# Side-chain substitutions in a minibinder against SecB

The target is the preprotein translocase subunit SecB from Leptotrichia.

Target sequence: MDKIILTNYFVSEVSMKHLAGNQEKKDGKINLSVGSNEEVGKVKLGIEISDEYKEIKISIVGDFELLDSLDSQQKKELMVTDGAEMLYEYAKSYIASMTMFDKIPVMVNLPDVDFKKMYEDNNKK

Starting binder: QRYPTDEEIEEALERGEAIFKDPPRIRGRRSRRSRRILASLPPRLRALVEEALKDFDDDEDFELWAIMRFPFKFDQ

Modelled complex:
Amino acid sequence: MDKIILTNYFVSEVSMKHLAGNQEKKDGKINLSVGSNEEVGKVKLGIEISDEYKEIKISIVGDFELLDSLDSQQKKELMVTDGAEMLYEYAKSYIASMTMFDKIPVMVNLPDVDFKKMYEDNNKK
Amino acid sequence: QRYPTDEEIEEALERGEAIFKDPPRIRGRRSRRSRRILASLPPRLRALVEEALKDFDDDEDFELWAIMRFPFKFDQ
């Protein structure tokens, strides 16, 4: 029995900027915005990365159906873990496809991310 | 009023913690109530909330529940 189902998604923003090739490396960022309307839960997943050759930003918004028996906190947790992971898989494919023909500079492959671990680590404090 | 300071936001970002786990009920940017709430926020928090809401302007029933930001290492 699925507790959360992705019912719709779209890429709301994507940008890529080619760099001169000797730029200083910067840490990436994952941004999550979570909420709902009266019908569905919504997650916006934003990813900002850069390497020596590229700066890439992508935002994906997804609509989710959640079991009615879940309370608001449980729904929020599922959206920031399972929901975010579902959108992240689309982001991985999108960026790979967008850069797969860029031999110079190098194609970009997003790493795997464990959203549940990140959320749990955030809450242990 | 229990909004985090700019310093608390930066520290939370370094730890990978949710910045705004229980935000005030903000329903998109268009409503009068939401605009008043946004105007009352500290600058860093306002910028984060406005960015979070940007793709939901057409959903007047949307209510924000959380904003989270995690740094991650990307080295290729």

All structures and effects described here are computational predictions, assessed at the binding interface rather than measured.

## Ala66→Gln

Ala66→Gln leaves predicted affinity about the same as in the starting design, our first reference. Binder position 66 lies in a strand that pairs with the target, and either residue makes a backbone hydrogen bond to target Val34. Glutamine also packs and hydrogen-bonds with target Lys76, but binder Lys21 loses its own bond to that lysine, which may offset the gain. The reference is unchanged.

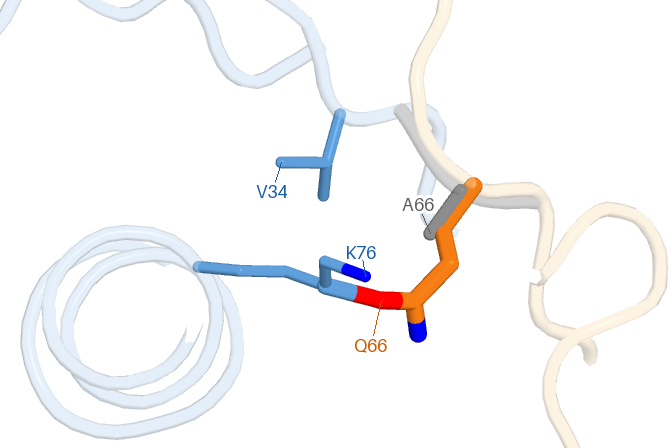
Ala66→Gln near target Val34 and Lys76, with the old side chain gray, the new one orange and target residues blue. Each close-up shows one of several predicted models, with close polar atoms joined by dashes; the text follows the consensus of the predictions, so the two can differ.

## Met68→His

With Met68→His, computed binding holds steady. Histidine preserves the strand's backbone bond to target Leu32 and lies against target Val80 and Tyr119, as methionine does. The site seems to tolerate a polar ring without rewarding it, and Met68 stays.

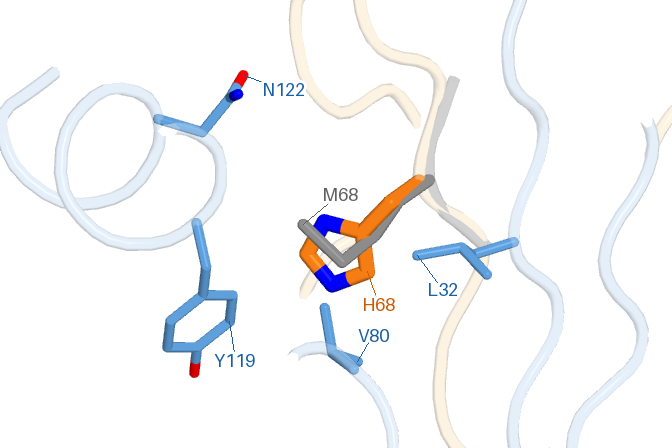
Met68→His among target Leu32, Val80, Tyr119 and Asn122.

## Trp65→His/Phe70→Asp

Predicted affinity falls for Trp65→His/Phe70→Asp. Both strand positions keep their backbone bonds. His65 gains a hydrogen bond to target Ser36 but lacks tryptophan's contacts with target Lys75 and Met79. Asp70 gives up packing against target Ile30 and puts a charge beside target Met118. Reduced nonpolar contact is a plausible cause, though the two effects cannot be separated. Neither substitution is kept.

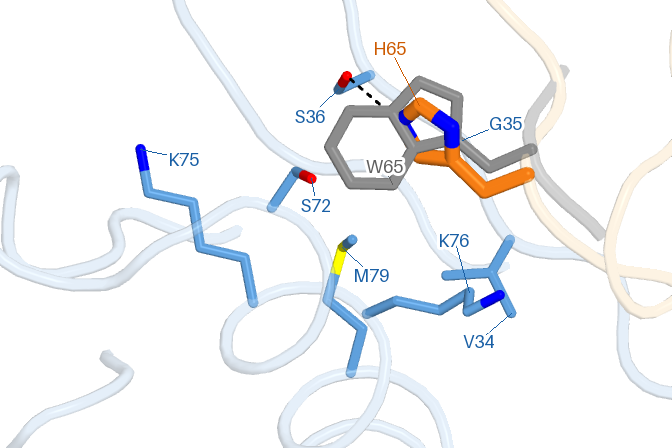
Trp65→His beside target Val34, Ser36, Lys75 and Met79.

## Arg69→Tyr/Phe74→Asn

Arg69→Tyr/Phe74→Asn makes little difference to predicted binding. Tyr69 removes a positive charge near target Lys29, along with a hydrogen bond to target Asn31. In the binder's terminal loop, Asn74 still touches target Ile49 and bonds to the backbone of Ser50, but loses phenylalanine's contacts with target Val108 and Pro111. Gains and losses may cancel, and the reference stands.

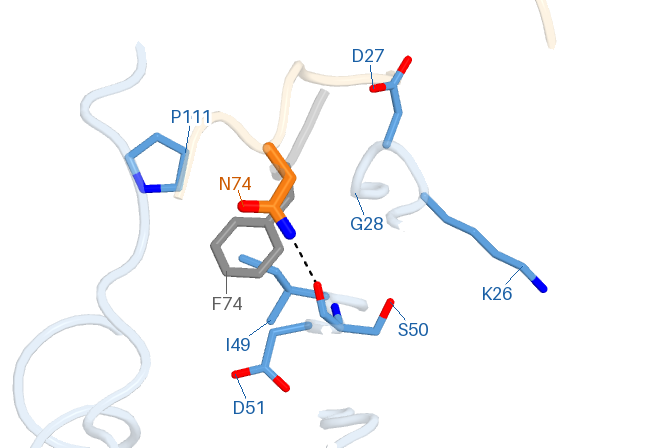
Phe74→Asn near target Ile49, Ser50 and Pro111.

## Ala52→Lys/Phe72→Gln

Ala52→Lys/Phe72→Gln is expected to reduce affinity sharply. The mutant has no reliable predicted binding mode, so only the old contacts can guide us. In the reference, helical Ala52 merely grazes the target, whereas Phe72 nestles among target Ile30, Ile47, Ile49 and Pro111. Losing that aromatic anchor is the likelier explanation, although a bulky lysine at 52 could also interfere. Both are discarded.

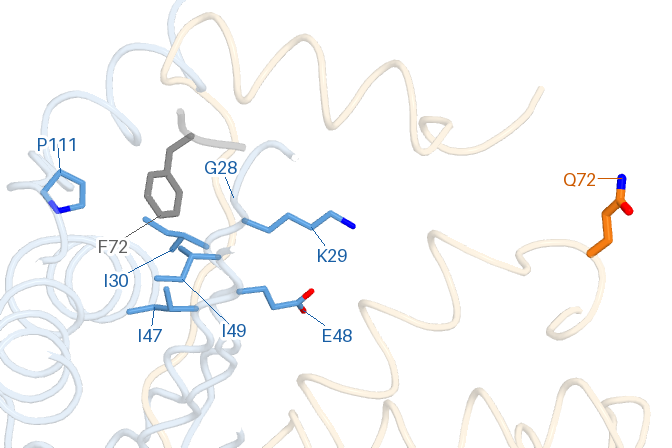
Phe72→Gln, with the mutant laid onto the earlier design's pose, near target Ile30, Ile47, Ile49 and Pro111.

## Asp55→Tyr/Pro71→Val

Predicted affinity is essentially unchanged by Asp55→Tyr/Pro71→Val. The binder's loop residue Asp55 forms a salt bridge with target Lys44 and a hydrogen bond with Ser12. Tyrosine instead packs against both and bonds to target Glu13, apparently an even exchange. Val71 reaches target Asp27, where proline had little contact with the target. The pair is not adopted.

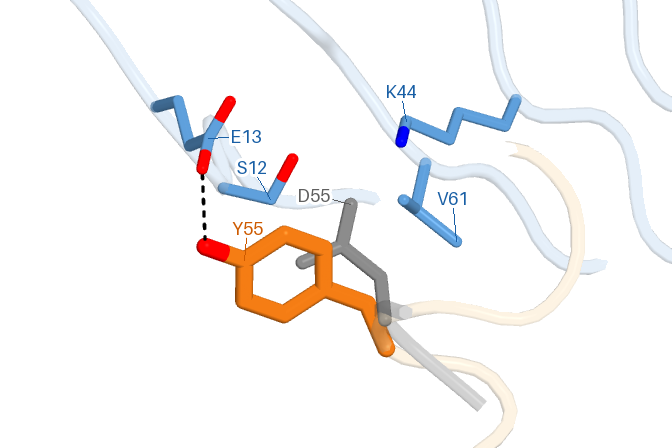
Asp55→Tyr beside target Ser12, Glu13, Lys44 and Val61.

## Arg69→Val

Arg69→Val makes predicted binding stronger. Arginine hydrogen-bonds to target Asn31 but sits close to the like charge of target Lys29. Valine gives up the bond and packs against that lysine. Relief of repulsion probably helps, as may the preference of β-branched residues for strands. Tyrosine also removed the charge without a net gain, though it came with a second substitution. This mutant becomes the reference.

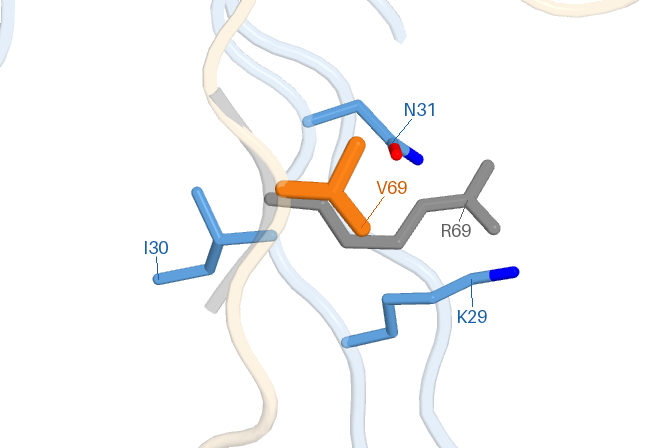
Arg69→Val next to target Lys29, Ile30 and Asn31.

## Ala66→Gln/Phe74→Leu

Computed binding goes up with Ala66→Gln/Phe74→Leu. Gln66 makes the same contacts with target Val34 and Lys76 that alanine has in this reference. Leu74 retains target Ile49 and Val108, leaves Ser50, Asp51 and Pro111, and gains packing and a backbone hydrogen bond with target Lys26, extending the pairing between the chains. Since Gln66 alone was neutral earlier, leucine is the likelier contributor, but it is not tested alone. Both enter the reference.

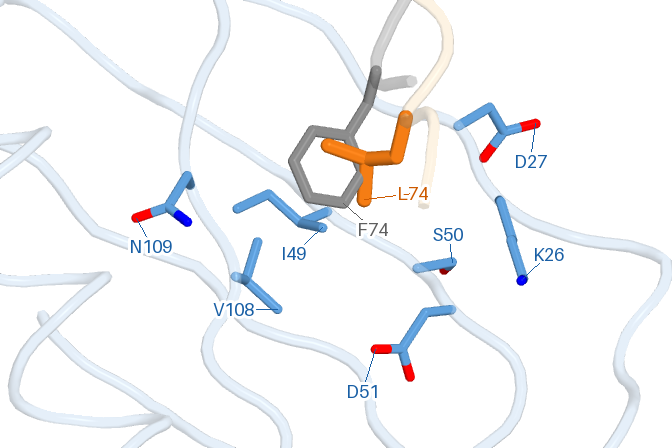
Phe74→Leu among target Lys26, Asp27, Ile49 and Val108.

## Asp55→Arg/Leu74→Lys

Predicted affinity decreases greatly with Asp55→Arg/Leu74→Lys. Arg55 replaces the salt bridge to target Lys44 with a positive side chain lying against it, and the bond to target Ser12 disappears. Lys74 bonds to the backbone of target Ser50 but loses leucine's packing and its pairing with target Lys26. Salt bridges from binder Glu51 to target Lys57 and from binder Lys54 to target Glu13 also break. Either substitution could be responsible, and neither is retained.

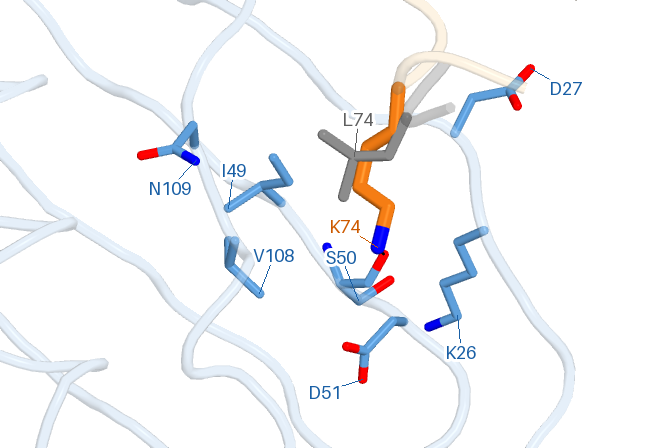
Leu74→Lys near target Lys26, Ile49, Ser50 and Val108.

## Glu63→His/Leu74→Glu

For Glu63→His/Leu74→Glu, predicted binding is much weaker. His63 keeps the strand's backbone bond to target Ser36. Glu74 finds a salt bridge with target Lys25 but abandons target Lys26, Ile49 and Val108, and the binder's Glu51 and Lys54 lose the same salt bridges as in the previous mutant. Together these mutants suggest that charge suits position 74 poorly, though each carries another change. The reference stays as it is.

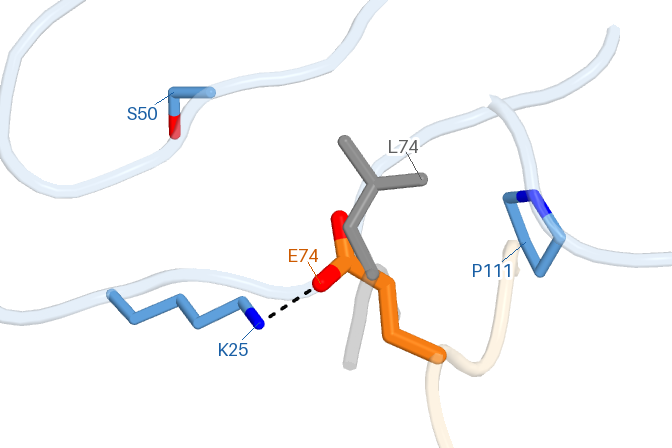
Leu74→Glu, with the old binder laid onto the new pose, near target Lys25, Ser50 and Pro111.

## Glu51→Ala

Glu51→Ala is expected to reduce affinity. In the reference, this glutamate on a binder helix forms salt bridges with target Lys44 and Lys57. Alanine keeps only the hydrogen bond to Lys44 that involves the backbone. The attraction to the lysines evidently outweighs any repulsion from nearby target Glu13, so Glu51 remains.

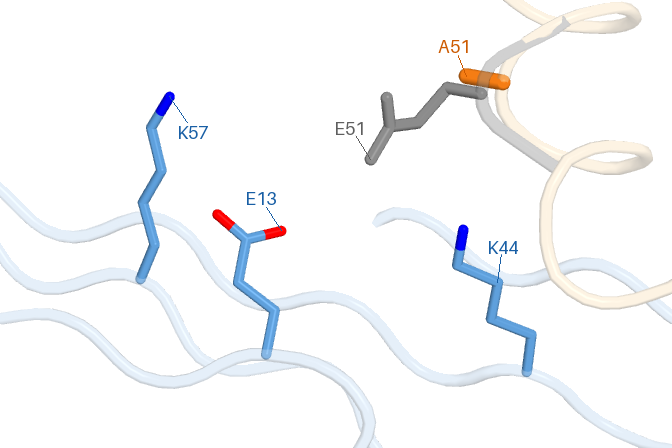
Glu51→Ala facing target Glu13, Lys44 and Lys57.

## Lys21→Gln/Trp65→Glu

Predicted affinity rises with Lys21→Gln/Trp65→Glu. Neither residue at binder position 21 has a lasting target contact here. Glu65 keeps the backbone bond to target Val34 and adds a hydrogen bond to Ser36, while shedding tryptophan's packing on target Lys76 and Met79. His65 made the Ser36 bond too, so that bond does not guarantee a gain. Both substitutions make the binder more negative, which may suit the lysine-rich target helix nearby. The double mutant is the new reference.

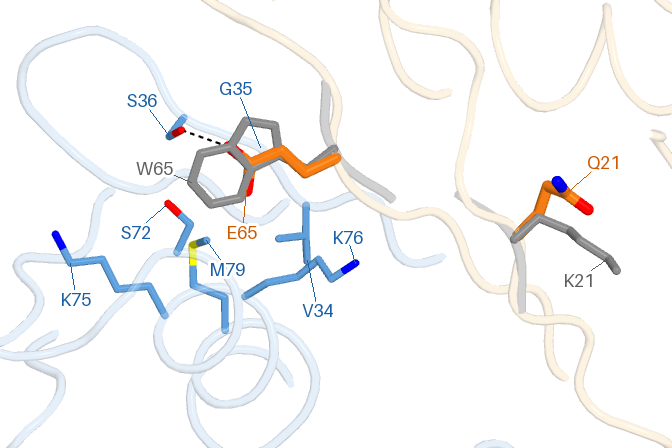
Trp65→Glu and Lys21→Gln, with target Val34, Ser36, Lys75, Lys76 and Met79.

## Ala18→Pro/Ile67→Val

Computed binding stays about level for Ala18→Pro/Ile67→Val. Loop residue Ala18 only brushes target Met118, and proline makes no persistent contact. At strand position 67, both isoleucine and valine skim target Leu32 and Ser33. Such marginal contacts fit the neutral result, and the reference is kept.

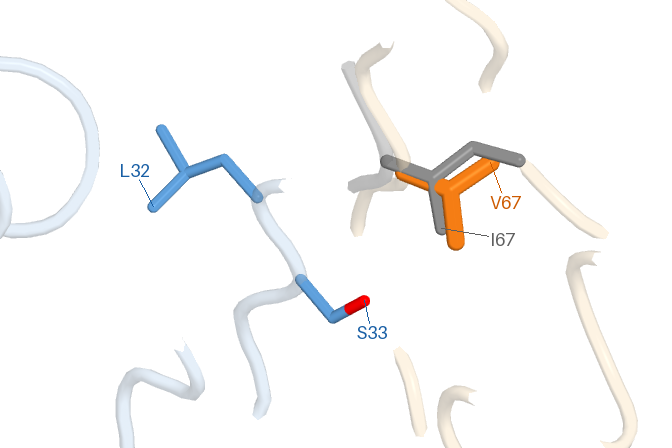
Ile67→Val beside target Leu32 and Ser33.

## Ile67→Val/Phe70→Tyr

With Ile67→Val/Phe70→Tyr, predicted affinity falls steeply. Val67 again has little contact and was tolerated in the preceding mutant, which points to Tyr70. Yet tyrosine keeps the backbone bond to target Ile30 and the packing on Ile30 and Met118, so the contacts do not explain the drop. One possibility is the cost of placing a hydroxyl in nonpolar surroundings. The pair is dropped.

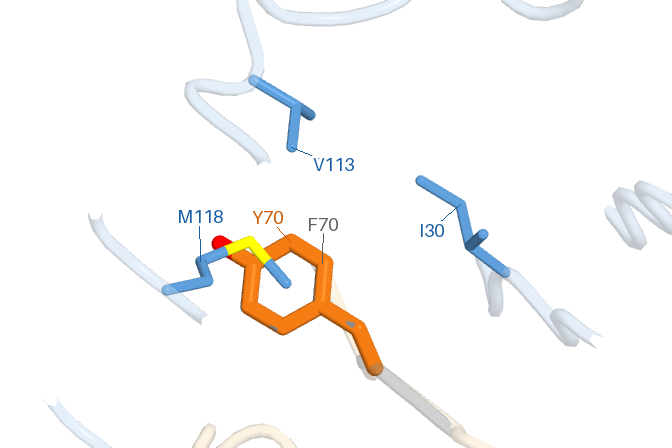
Phe70→Tyr among target Ile30, Val113 and Met118.

## Asp61→Glu

Asp61→Glu has no appreciable effect on predicted affinity. This binder loop residue lies near target Glu38. Lengthening it removes the packing against that residue but leaves the like charges close together, so the electrostatics probably change little. Asp61 stays.

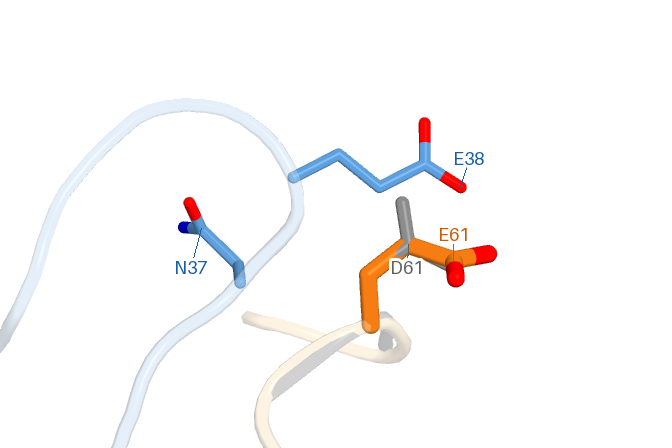
Asp61→Glu near target Asn37 and Glu38.

## Pro4→Leu/Asp22→Glu

Pro4→Leu/Asp22→Glu is expected to enhance affinity. Binder position 4 has no stable target contact, and either acid at loop position 22 forms a salt bridge with target Lys76. The differences appear elsewhere: binder Phe70 gains target Leu32 and Phe115, and binder Met68 gains target Val80, while Met68 and Phe20 lose target Met118. The strand may settle better against these nonpolar residues, but neither substitution can be credited individually. Both are carried forward.

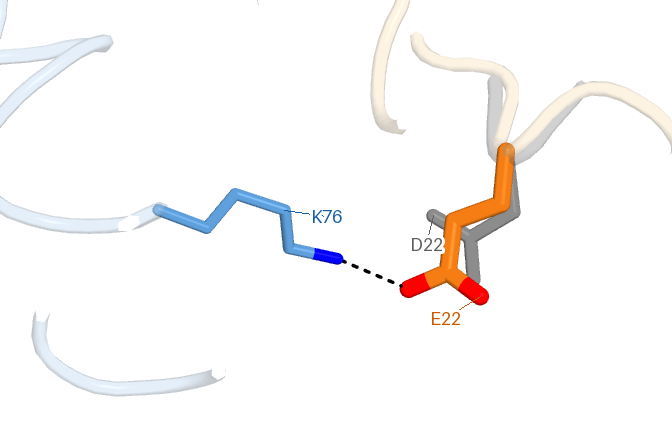
Asp22→Glu next to target Lys76.

## The resulting design

The best design overall carries Pro4→Leu/Lys21→Gln/Asp22→Glu/Trp65→Glu/Ala66→Gln/Arg69→Val/Phe74→Leu. Its predicted binding is far stronger than that of the starting design, and its interface is modelled with confidence.

Final binder: QRYLTDEEIEEALERGEAIFQEPPRIRGRRSRRSRRILASLPPRLRALVEEALKDFDDDEDFELEQIMVFPFKLDQ

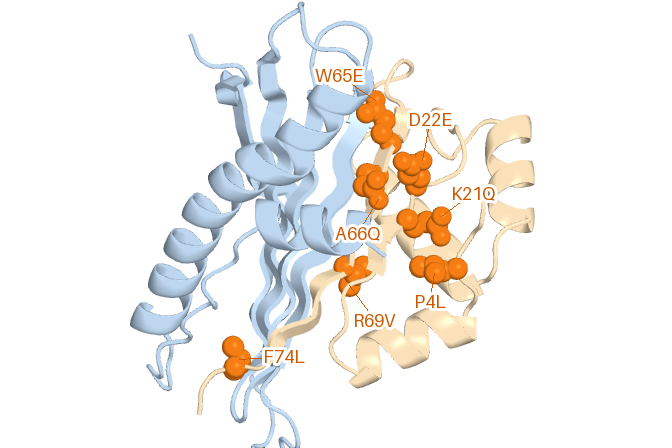
The whole final complex, with the target pale blue, the binder pale orange and side chains that differ from the start as orange spheres.

## What SecB wants from a binder

The predictions favor a binder strand, running from position 63 into the loop at 74, that pairs through its backbone with target Ser36, Val34, Leu32, Ile30, Gly28 and Lys26. Along it, they favor phenylalanine at 70, against target Ile30, Leu32, Phe115 and Met118, and at 72, against target Ile30 and Pro111. Leucine suits position 74 beside target Ile49, and valine suits 69 beside target Lys29. Position 68 accepts methionine or histidine, and 65 does not need a large aromatic ring.

Around this strand, the favored designs meet target lysines with acids: binder Glu51 with Lys44 and Lys57, Asp55 with Lys44, and Glu22 with Lys76. Binder Phe56 and Phe62 pack on target Lys42 and its neighbours, though neither is varied here.

The clearest things to avoid are arginine at 69 and loss of the acid at 51. Mutants with paired substitutions also argue, less directly, against tyrosine or aspartate at 70, glutamine at 72, arginine at 55 and either charge at 74.